Side-chain preferences of a nanobody against an MPN domain protein

A histidine in a loop, flanked by a glutamine and an arginine, marked the site on our target, an MPN domain-containing protein from Gammaproteobacteria. Nearby strands carried leucines, isoleucines and a phenylalanine, and several acidic residues completed the surface. All structures and changes in binding described here were computed, not measured.

The target sequence: MQYHDYEVFALLLLDTQHRVIAFRELFRGTLDSASVYPREVVKTALERNAAAVLLIHNHPSRNPEPSRADRELTIKLKDALNMVGTRTLDHIVVACEGCVSLAELGYL

The starting nanobody: QVQLVESGGGLVQPGGSLRLSCAASGFNFRLNIMNWVRQPPGKGLEWVSGILPNNVGTTYADSVEGRFTIIRDNDKKMVYLQMTSLKTEDTAVYYCARYDIGGRRADPEHEGQGTQVTVSS

Modelled complex:
């Protein structure tokens, strides 16, 4: 995941005790065309009865610092997931030089 | 090579305290959910506690909640289990385990040799 030449968005699906149920890669894109659809994120969480998720996103050519767009997407997905009873515990941005937790930075 | 090395166990009396340590190497620590599991004498493995990469998401088995605290230090690649109010039923070999969130599988990949905790009067 962290070493690809393209952007990838994935979910780590968790039970109520934060044990891992599944890892699901949902979206891939070019550097200028990546998109994440809330309906697919919610569908994936419901299909596995996930109590919680981690959002995982890579940018192989970028600093892992979250952009304003990354932060806005995170809130949008958190709200959508919350409506179906799934908690969003963190969003981790992965780059070749490191990773960043939006929760640690206060954006969740 | 992935390594998880547990330490800090010992013999304590009921009501006592211990702090277990787990030193991690050979993998991207910040991309791993870390856990403590234990094996009481003559029993199978029992999950004790878990911590997300960011120190915020901690969870505990009902039998230890309120008495044990899991902590991670991402800079030192360490996981700790602060145990207080120890009971004889906490006697076990304690192991740390990991789940790689950056991979496609969510399996525990390695456990060390563990550290023995014995609680007896």
């Amino acid at each position: 995941m962290q070493y690809h030449d393209y952007e990838v968005f994935a979910l780590l699906l968790l039970d109520t005790q934060h044990r891992v149920i599944a890892f699901r890669e949902l979206f891939r894109g070019t550097l200028d065309s990546a998109s994440v659809y809330p309906r697919e994120v919610v569908k994936t969480a419901l299909e596995r009865n996930a109590a919680a998720v981690l959002l995982i996103h890579n940018h192989p050519s970028r600093n892992p610092e979250p952009s304003r767009a990354d932060r806005e997407l995170t809130i949008k997905l958190k709200d959508a997931l919350n409506m179906v009873g799934t908690r969003t515990l963190d969003h981790i941005v992965v780059a070749c030089e490191g990773c960043v937790s939006l929760a640690e930075l206060g954006y969740l | 090579q992935v390594q998880l090395v547990e330490s800090g166990g010992g013999l304590v009396q009921p009501g006592g305290s211990l702090r277990l340590s787990c030193a991690a190497s050979g993998f991207n620590f910040r991309l791993n959910i870390m856990n403590w599991v234990r094996q009481p004498p003559g029993k199978g493995l029992e999950w004790v506690s878990g911590i997300l990469p960011n120190n915020v998401g901690t969870t505990y088995a009902d039998s230890v909640e309120g008495r044990f605290t899991i902590i991670r230090d991402n800079d030192k690649k360490m996981v700790y289990l602060q145990m207080t109010s120890l009971k004889t039923e906490d006697t076990a070999v304690y192991y740390c385990a990991r789940y790689d969130i950056g991979g496609r599988r969510a399996d525990p990949e390695h456990e060390g040799q563990g550290t023995q905790v014995t609680v007896s009067s």

Each trial was made from, and compared with, the best design up to that point, which we will call the baseline. Numbering is sequential along each chain and follows no antibody scheme.

Trial 1. We began with N28F and L52I. The binder's N28 grazed target Q2, while its L52 rested against target H18, L54 and L89. For this variant, the interface was predicted to bind worse, so the start remained the baseline. F28 reached target E97, but I52 kept only L89. Branching nearer the backbone may have cost position 52 its reach, though neither mutation was tested alone.

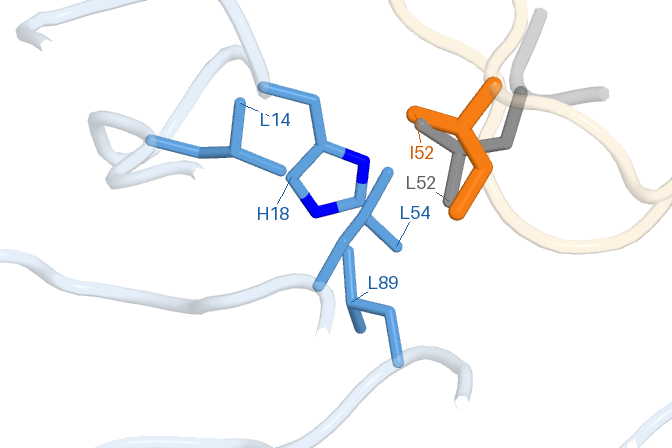
L52I beside target L14, H18, L54 and L89, with the old side chain gray, the new one orange and target residues blue. Throughout, dashed lines are the polar contacts of just the one model drawn; the description keeps to bonds found in a majority of the models.

Trial 2. Next came I33V with A106F. I33 lightly touched target L12, L14, H18, V20 and L54, and A106 brushed target V20. The change badly hurt predicted binding and was dropped. The variant could not be placed reliably on the target, leaving no contacts to interpret.

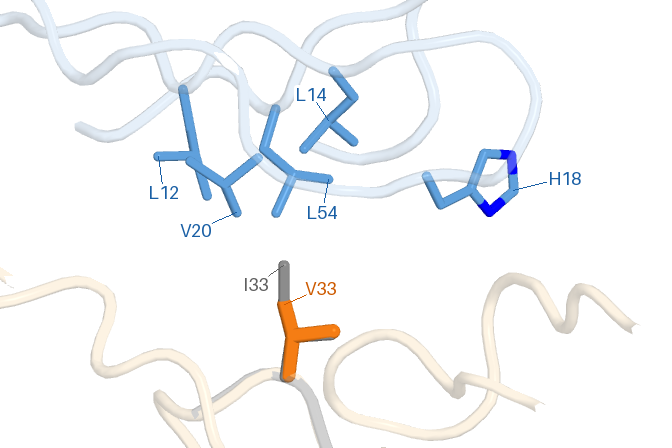
I33V laid onto the earlier design's pose, near target L12, L14, H18, V20 and L54.

Trial 3. G102L added a side chain where glycine had only skimmed target M1. Introducing it was expected to raise binding, and it entered the baseline. L102 lightly met target M1, F23, I56 and V94, although the binder's L52 came away from target L54. Covering more of this greasy surface plausibly outweighed that loss.

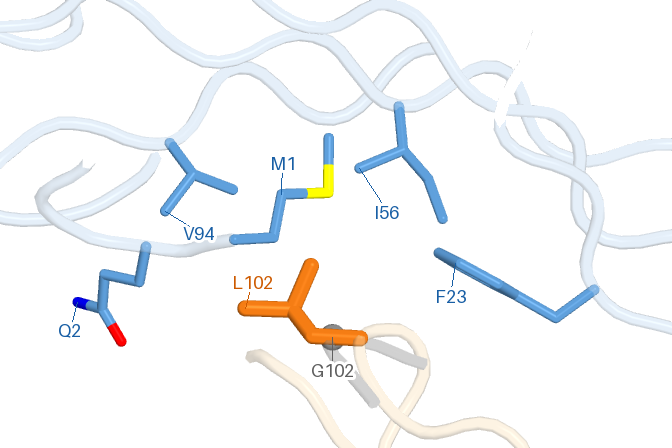
G102L with target M1, Q2, F23, I56 and V94.

Trial 4. Y99K was paired with L102Y. Y99 lay against target L12 and V20, and L102 had the light contacts just described. The modelled interface bound far worse, and the baseline stood. K99 kept only target V20, Y102 pressed against target F23 and I56, and the binder's W47 lost target R19. A charge beside nonpolar residues may have been costly, as may the bulkier tyrosine.

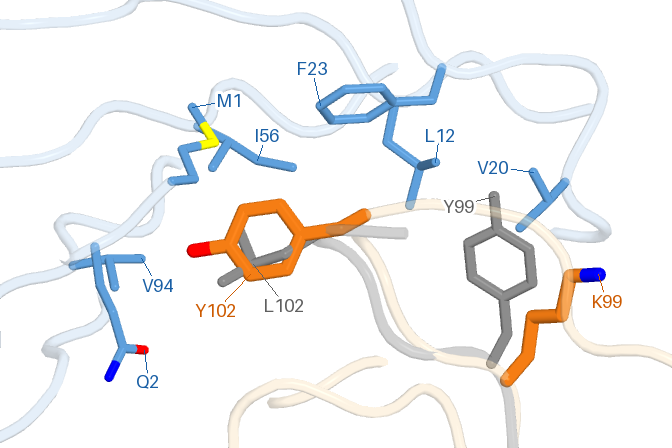
L102Y and Y99K among target residues including L12, V20, F23 and I56.

Trial 5. V56T and G103S each added a hydroxyl. The binder's V56 had no consistent partner, and G103 grazed target F23. The change helped predicted binding, and both mutations were carried forward. Neither position gained contacts, but the binder's R104 now leaned on target F23 and formed a salt bridge with E25. The benefit may therefore have come indirectly, through loop shape.

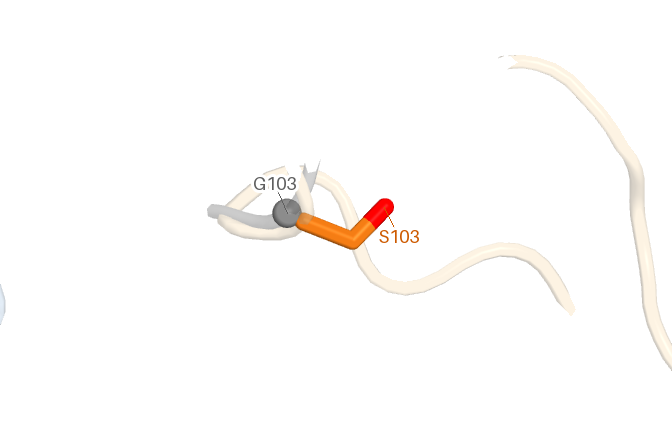
G103S, with no target residue close enough to be drawn.

Trial 6. A106F returned alone, replacing the alanine that brushed target V20. Introducing it lowered computed binding, so alanine stayed. The ring still barely reached V20, apparently adding bulk without useful packing. The steeper fall in trial 2 suggested that I33V had contributed there, although the baselines differed.

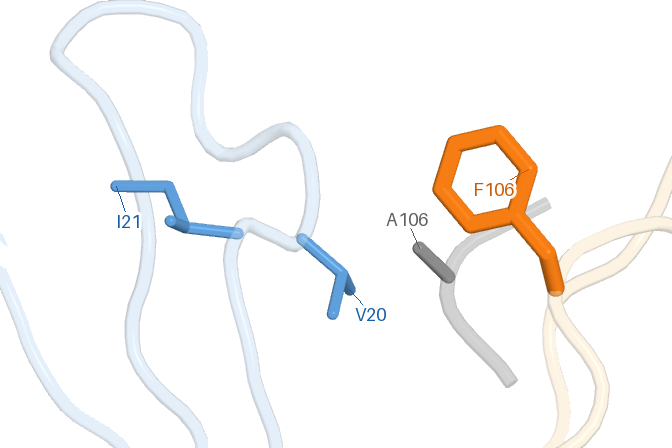
A106F beside target V20 and I21.

Trial 7. I33F came with L102G. I33 skimmed the target patch around L12 and V20, and L102 by now sat against target M1. This variant was predicted to bind far worse and was set aside. No dependable arrangement emerged. Undoing the gain of trial 3 probably mattered, and a ring at 33 may have crowded the interface.

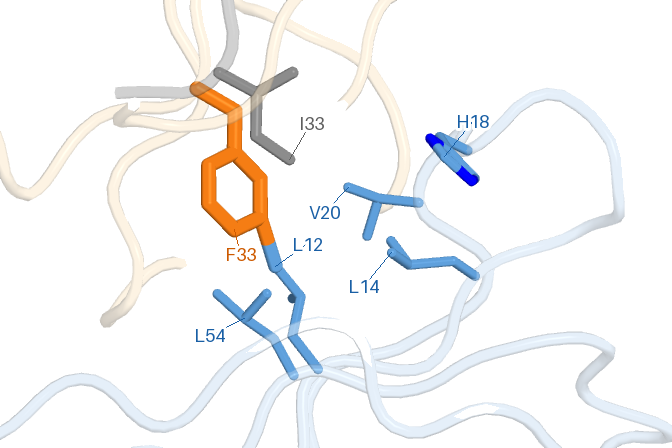
I33F with target L12, L14, H18, V20 and L54.

Trial 8. We then had L31I and N54D. L31 contacted target V94 and C99, while N54 hydrogen-bonded to target D90 and lay against E104. The change severely hurt modelled binding and was discarded. With no trustworthy pose, I can only suggest that aspartate was repelled by those two acids; L31I may also have contributed.

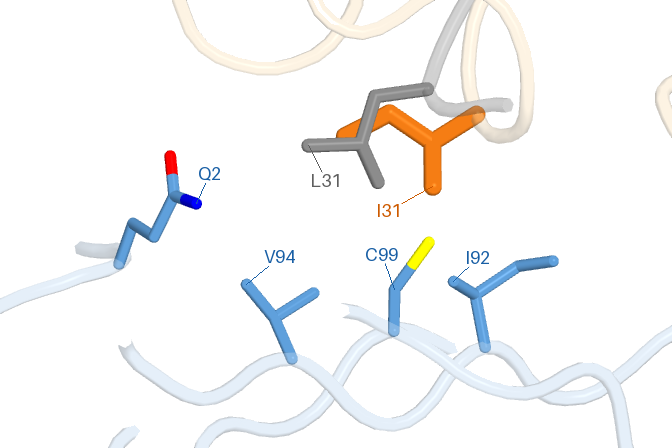
L31I laid onto the earlier design's pose, near target Q2, I92, V94 and C99.

Trial 9. P53W and N54Q altered neighbors. P53 just reached target L54 and I92, and the binder's N54 engaged target D90 and E104. Introducing the pair sharply lowered predicted binding, and neither was kept. Yet W53 nestled against target L54, D90 and I92, hydrogen-bonding to D90, while Q54 hydrogen-bonded to target E104. These contacts did not explain the result; perhaps the loop needed proline's rigidity.

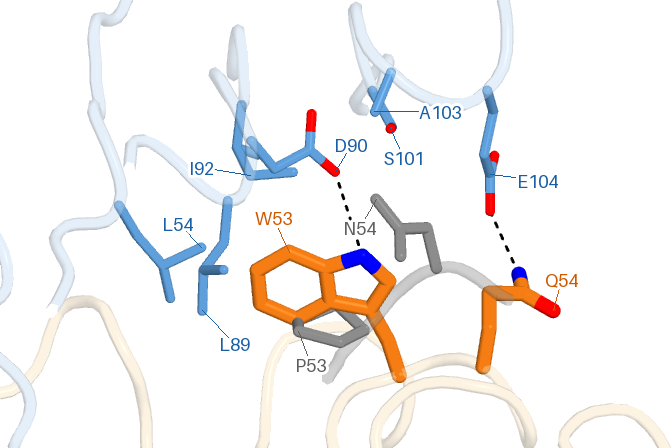
P53W and N54Q among target residues including L54, D90, I92 and E104.

Trial 10. N28R accompanied L102H. N28 now brushed target C99, and L102 rested on target M1. The computed interface bound far worse, leaving the baseline unchanged. Its geometry was uncertain, but the more polar histidine may have suited the nonpolar surface poorly. Arginine's share could not be separated.

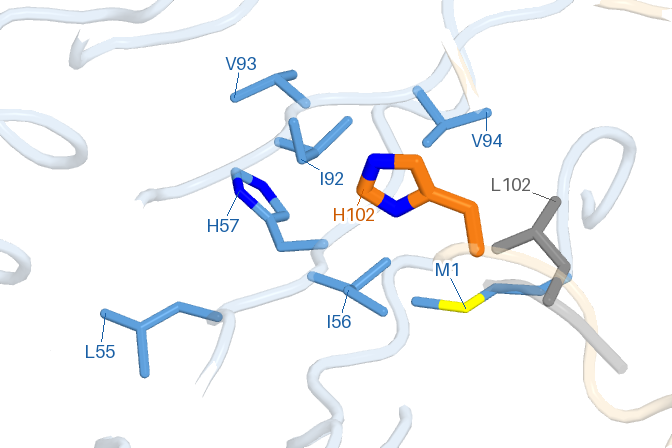
L102H laid onto the earlier design's pose, near target residues including M1, I56 and V94.

Trial 11. L102R and R104K replaced the leucine on target M1 and the arginine engaging target F23 and E25. The change greatly hurt predicted binding and was not retained. No reliable pose was found. Possibly a charge at 102 was hard to bury, or lysine could not mimic arginine's flat guanidinium group.

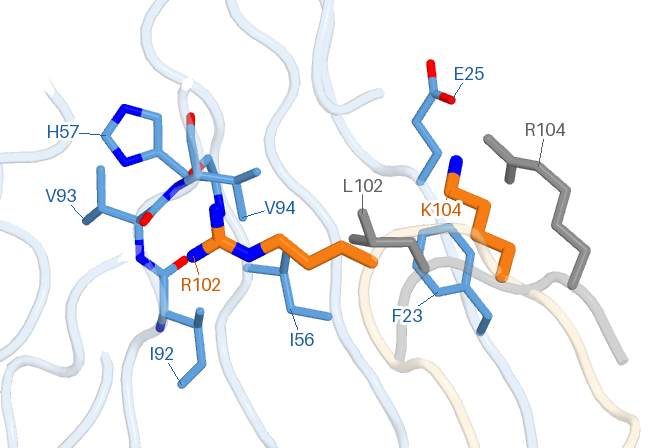
R104K and L102R laid onto the earlier design's pose, near target residues including F23, E25 and I56.

Trial 12. G57T replaced a glycine that lightly touched target H18. Introducing it was expected to leave binding about the same, and the baseline kept glycine. T57 met target L89 and the binder's N54 gained target A103, but its L52 lost target H18. Gains and losses seemingly cancelled.

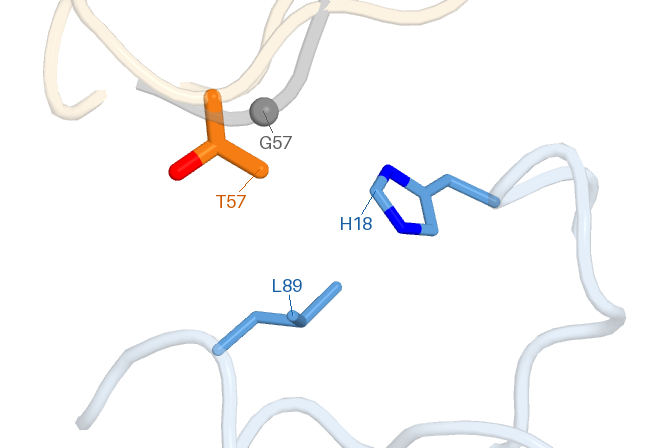
G57T beside target H18 and L89.

Trial 13. R104P changed the arginine that lay on target F23 and paired with E25. For this variant, the interface was modelled to bind worse, so arginine stayed. Proline preserved the F23 contact but not the salt bridge, and the binder's Y99 lost target L12. The missing charge pair was a likely cause, perhaps alongside a constrained backbone.

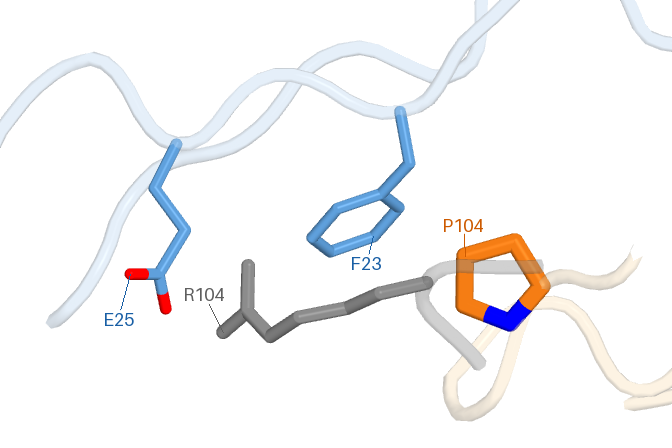
R104P beside target F23 and E25.

Trial 14. T59Q was combined with A106G. T59 hydrogen-bonded to the backbone of target Q17 and sat against Q17 and H18; A106 grazed target V20. The change hurt computed binding heavily and was dropped. Q59 retained the packing without the hydrogen bond, and G106 had no lasting contact. Threonine's short reach to that backbone may have mattered, though glycine could also have loosened its own loop.

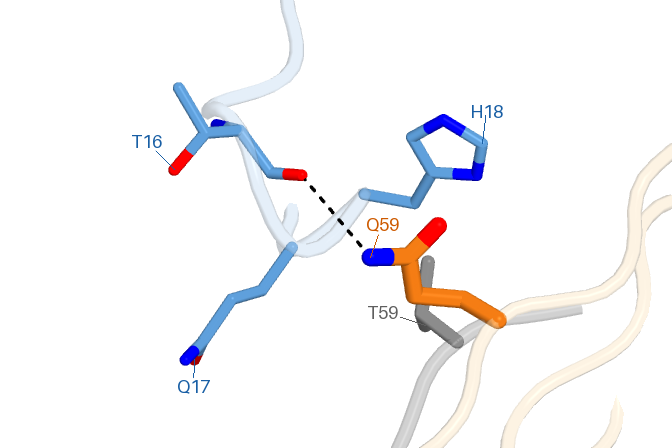
T59Q with target T16, Q17 and H18.

Trial 15. I33A shortened the side chain that skimmed target L12, L14, H18, V20 and L54. Introducing it lowered predicted binding steeply, and the baseline held. A33 made no stable contact, although the binder's L52 gained target L14 and L54. Isoleucine's light touches probably added up to filling a hollow that alanine could not.

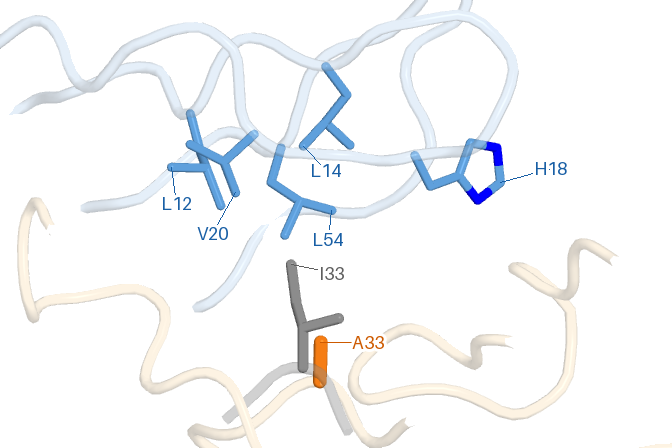
I33A with target L12, L14, H18, V20 and L54.

Trial 16. I33L came with N55G. I33 bordered that same patch, and N55 barely reached target E104. This interface was predicted to bind better, and both mutations joined the baseline. L33 brushed only target L12 and V20, G55 had no regular partner, and the binder's L52 lost target H18. Those contacts did not explain the gain. Leucine may have fitted more comfortably, or glycine may have eased a turn.

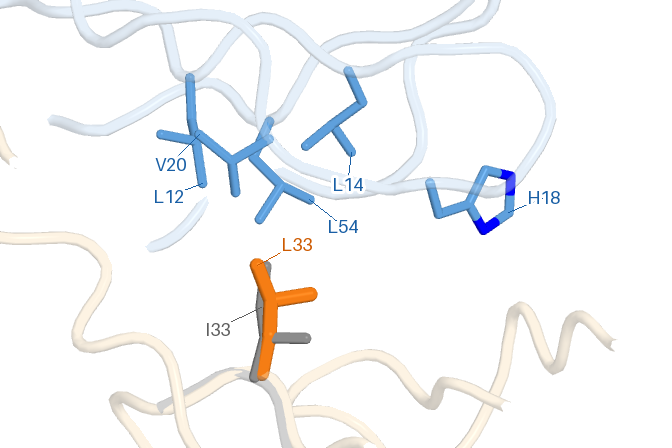
I33L with target L12, L14, H18, V20 and L54.

Trial 17. I101L exchanged isomers at a position seated against target L12, I56 and I92. The change hurt modelled binding, so isoleucine remained. L101 only grazed those residues, along with target F23 and L54. With size and greasiness essentially unchanged, shape was the likely difference.

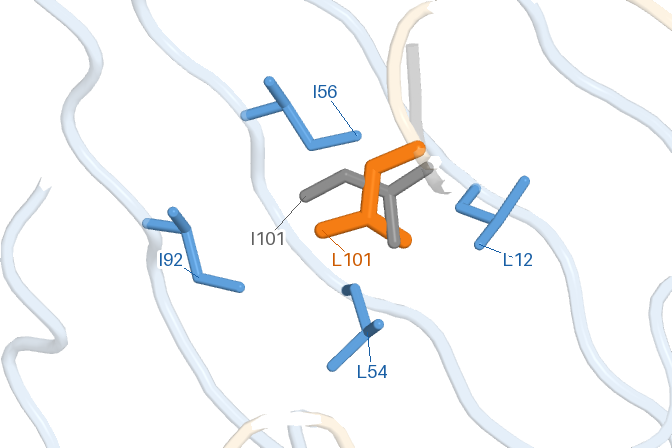
I101L with target L12, L54, I56 and I92.

Trial 18. N54H was joined by G57Y. N54 hydrogen-bonded to target D90 and touched E104, while the backbone of G57 now hydrogen-bonded to target H18. Introducing both was expected to lower binding, and neither was adopted. H54 lay against target A103 and E104, and Y57 against target H18 and L89, but both hydrogen bonds disappeared. The added packing apparently did not repay their loss.

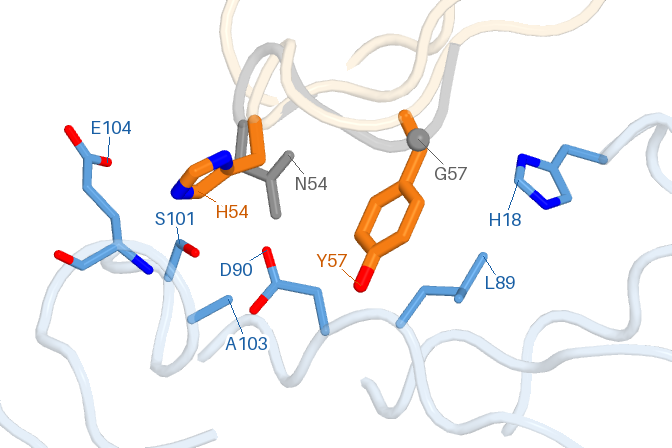
N54H and G57Y among target residues including H18, L89, D90 and E104.

Trial 19. T59S was paired with I101E. T59 held target Q17 and H18, and I101 sat on target L12, I56 and I92. The variant was computed to bind far worse and was set aside. Its placement was unresolved. A carboxylate facing hydrophobic strands seemed the likeliest cause, though serine was not tested alone.

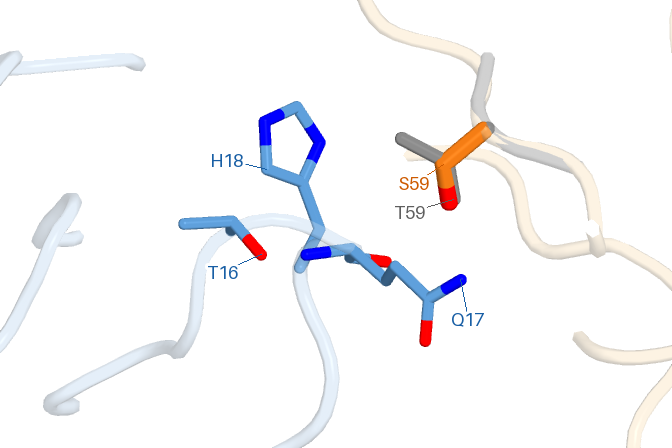
T59S laid onto the earlier design's pose, near target T16, Q17 and H18.

The best design in this series was the variant from trial 16, carrying I33L, N55G, V56T, G102L and G103S. Its interface was modelled with confidence, and it was predicted to bind far better than the start.

Its sequence: QVQLVESGGGLVQPGGSLRLSCAASGFNFRLNLMNWVRQPPGKGLEWVSGILPNGTGTTYADSVEGRFTIIRDNDKKMVYLQMTSLKTEDTAVYYCARYDILSRRADPEHEGQGTQVTVSS

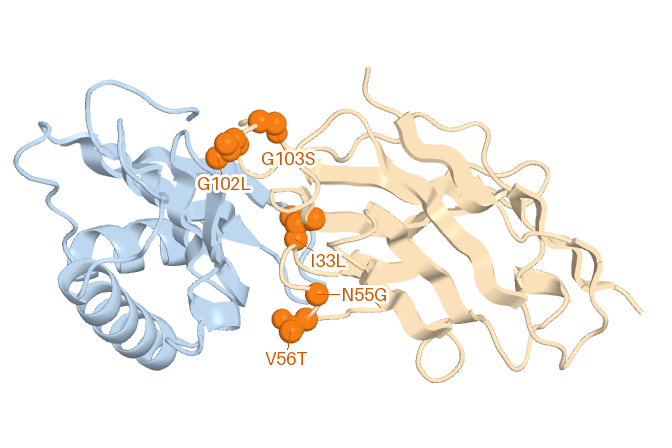
The whole final complex, with the target pale blue, the binder pale orange and side chains that differ from the start as orange spheres.

So what did this target want? The predictions favored a closely fitted nonpolar center: isoleucine at binder position 101 against target L12, I56 and I92, tyrosine at 99 against target L12 and V20, and leucine at 102. Position 33 did best with leucine or isoleucine. The binder's L31, W47, L52 and P53 supplied the surrounding packing.

Around that center, the predictions favored well-matched polar partners: arginine at 104 for target E25 and F23, asparagine at 54 for target D90, and threonine at 59 for the backbone of target Q17, although the evidence for the latter two came from paired mutations. The target's loop histidine, H18, was met by the binder's backbone at G57.

The predictions argued against alanine at 33, a ring at 106 and, with less certainty, charges at 99, 101 or 102 and an acid at 54. They generally favored keeping existing hydrogen bonds and snug aliphatic packing over adding larger side chains that simply touched more of the target.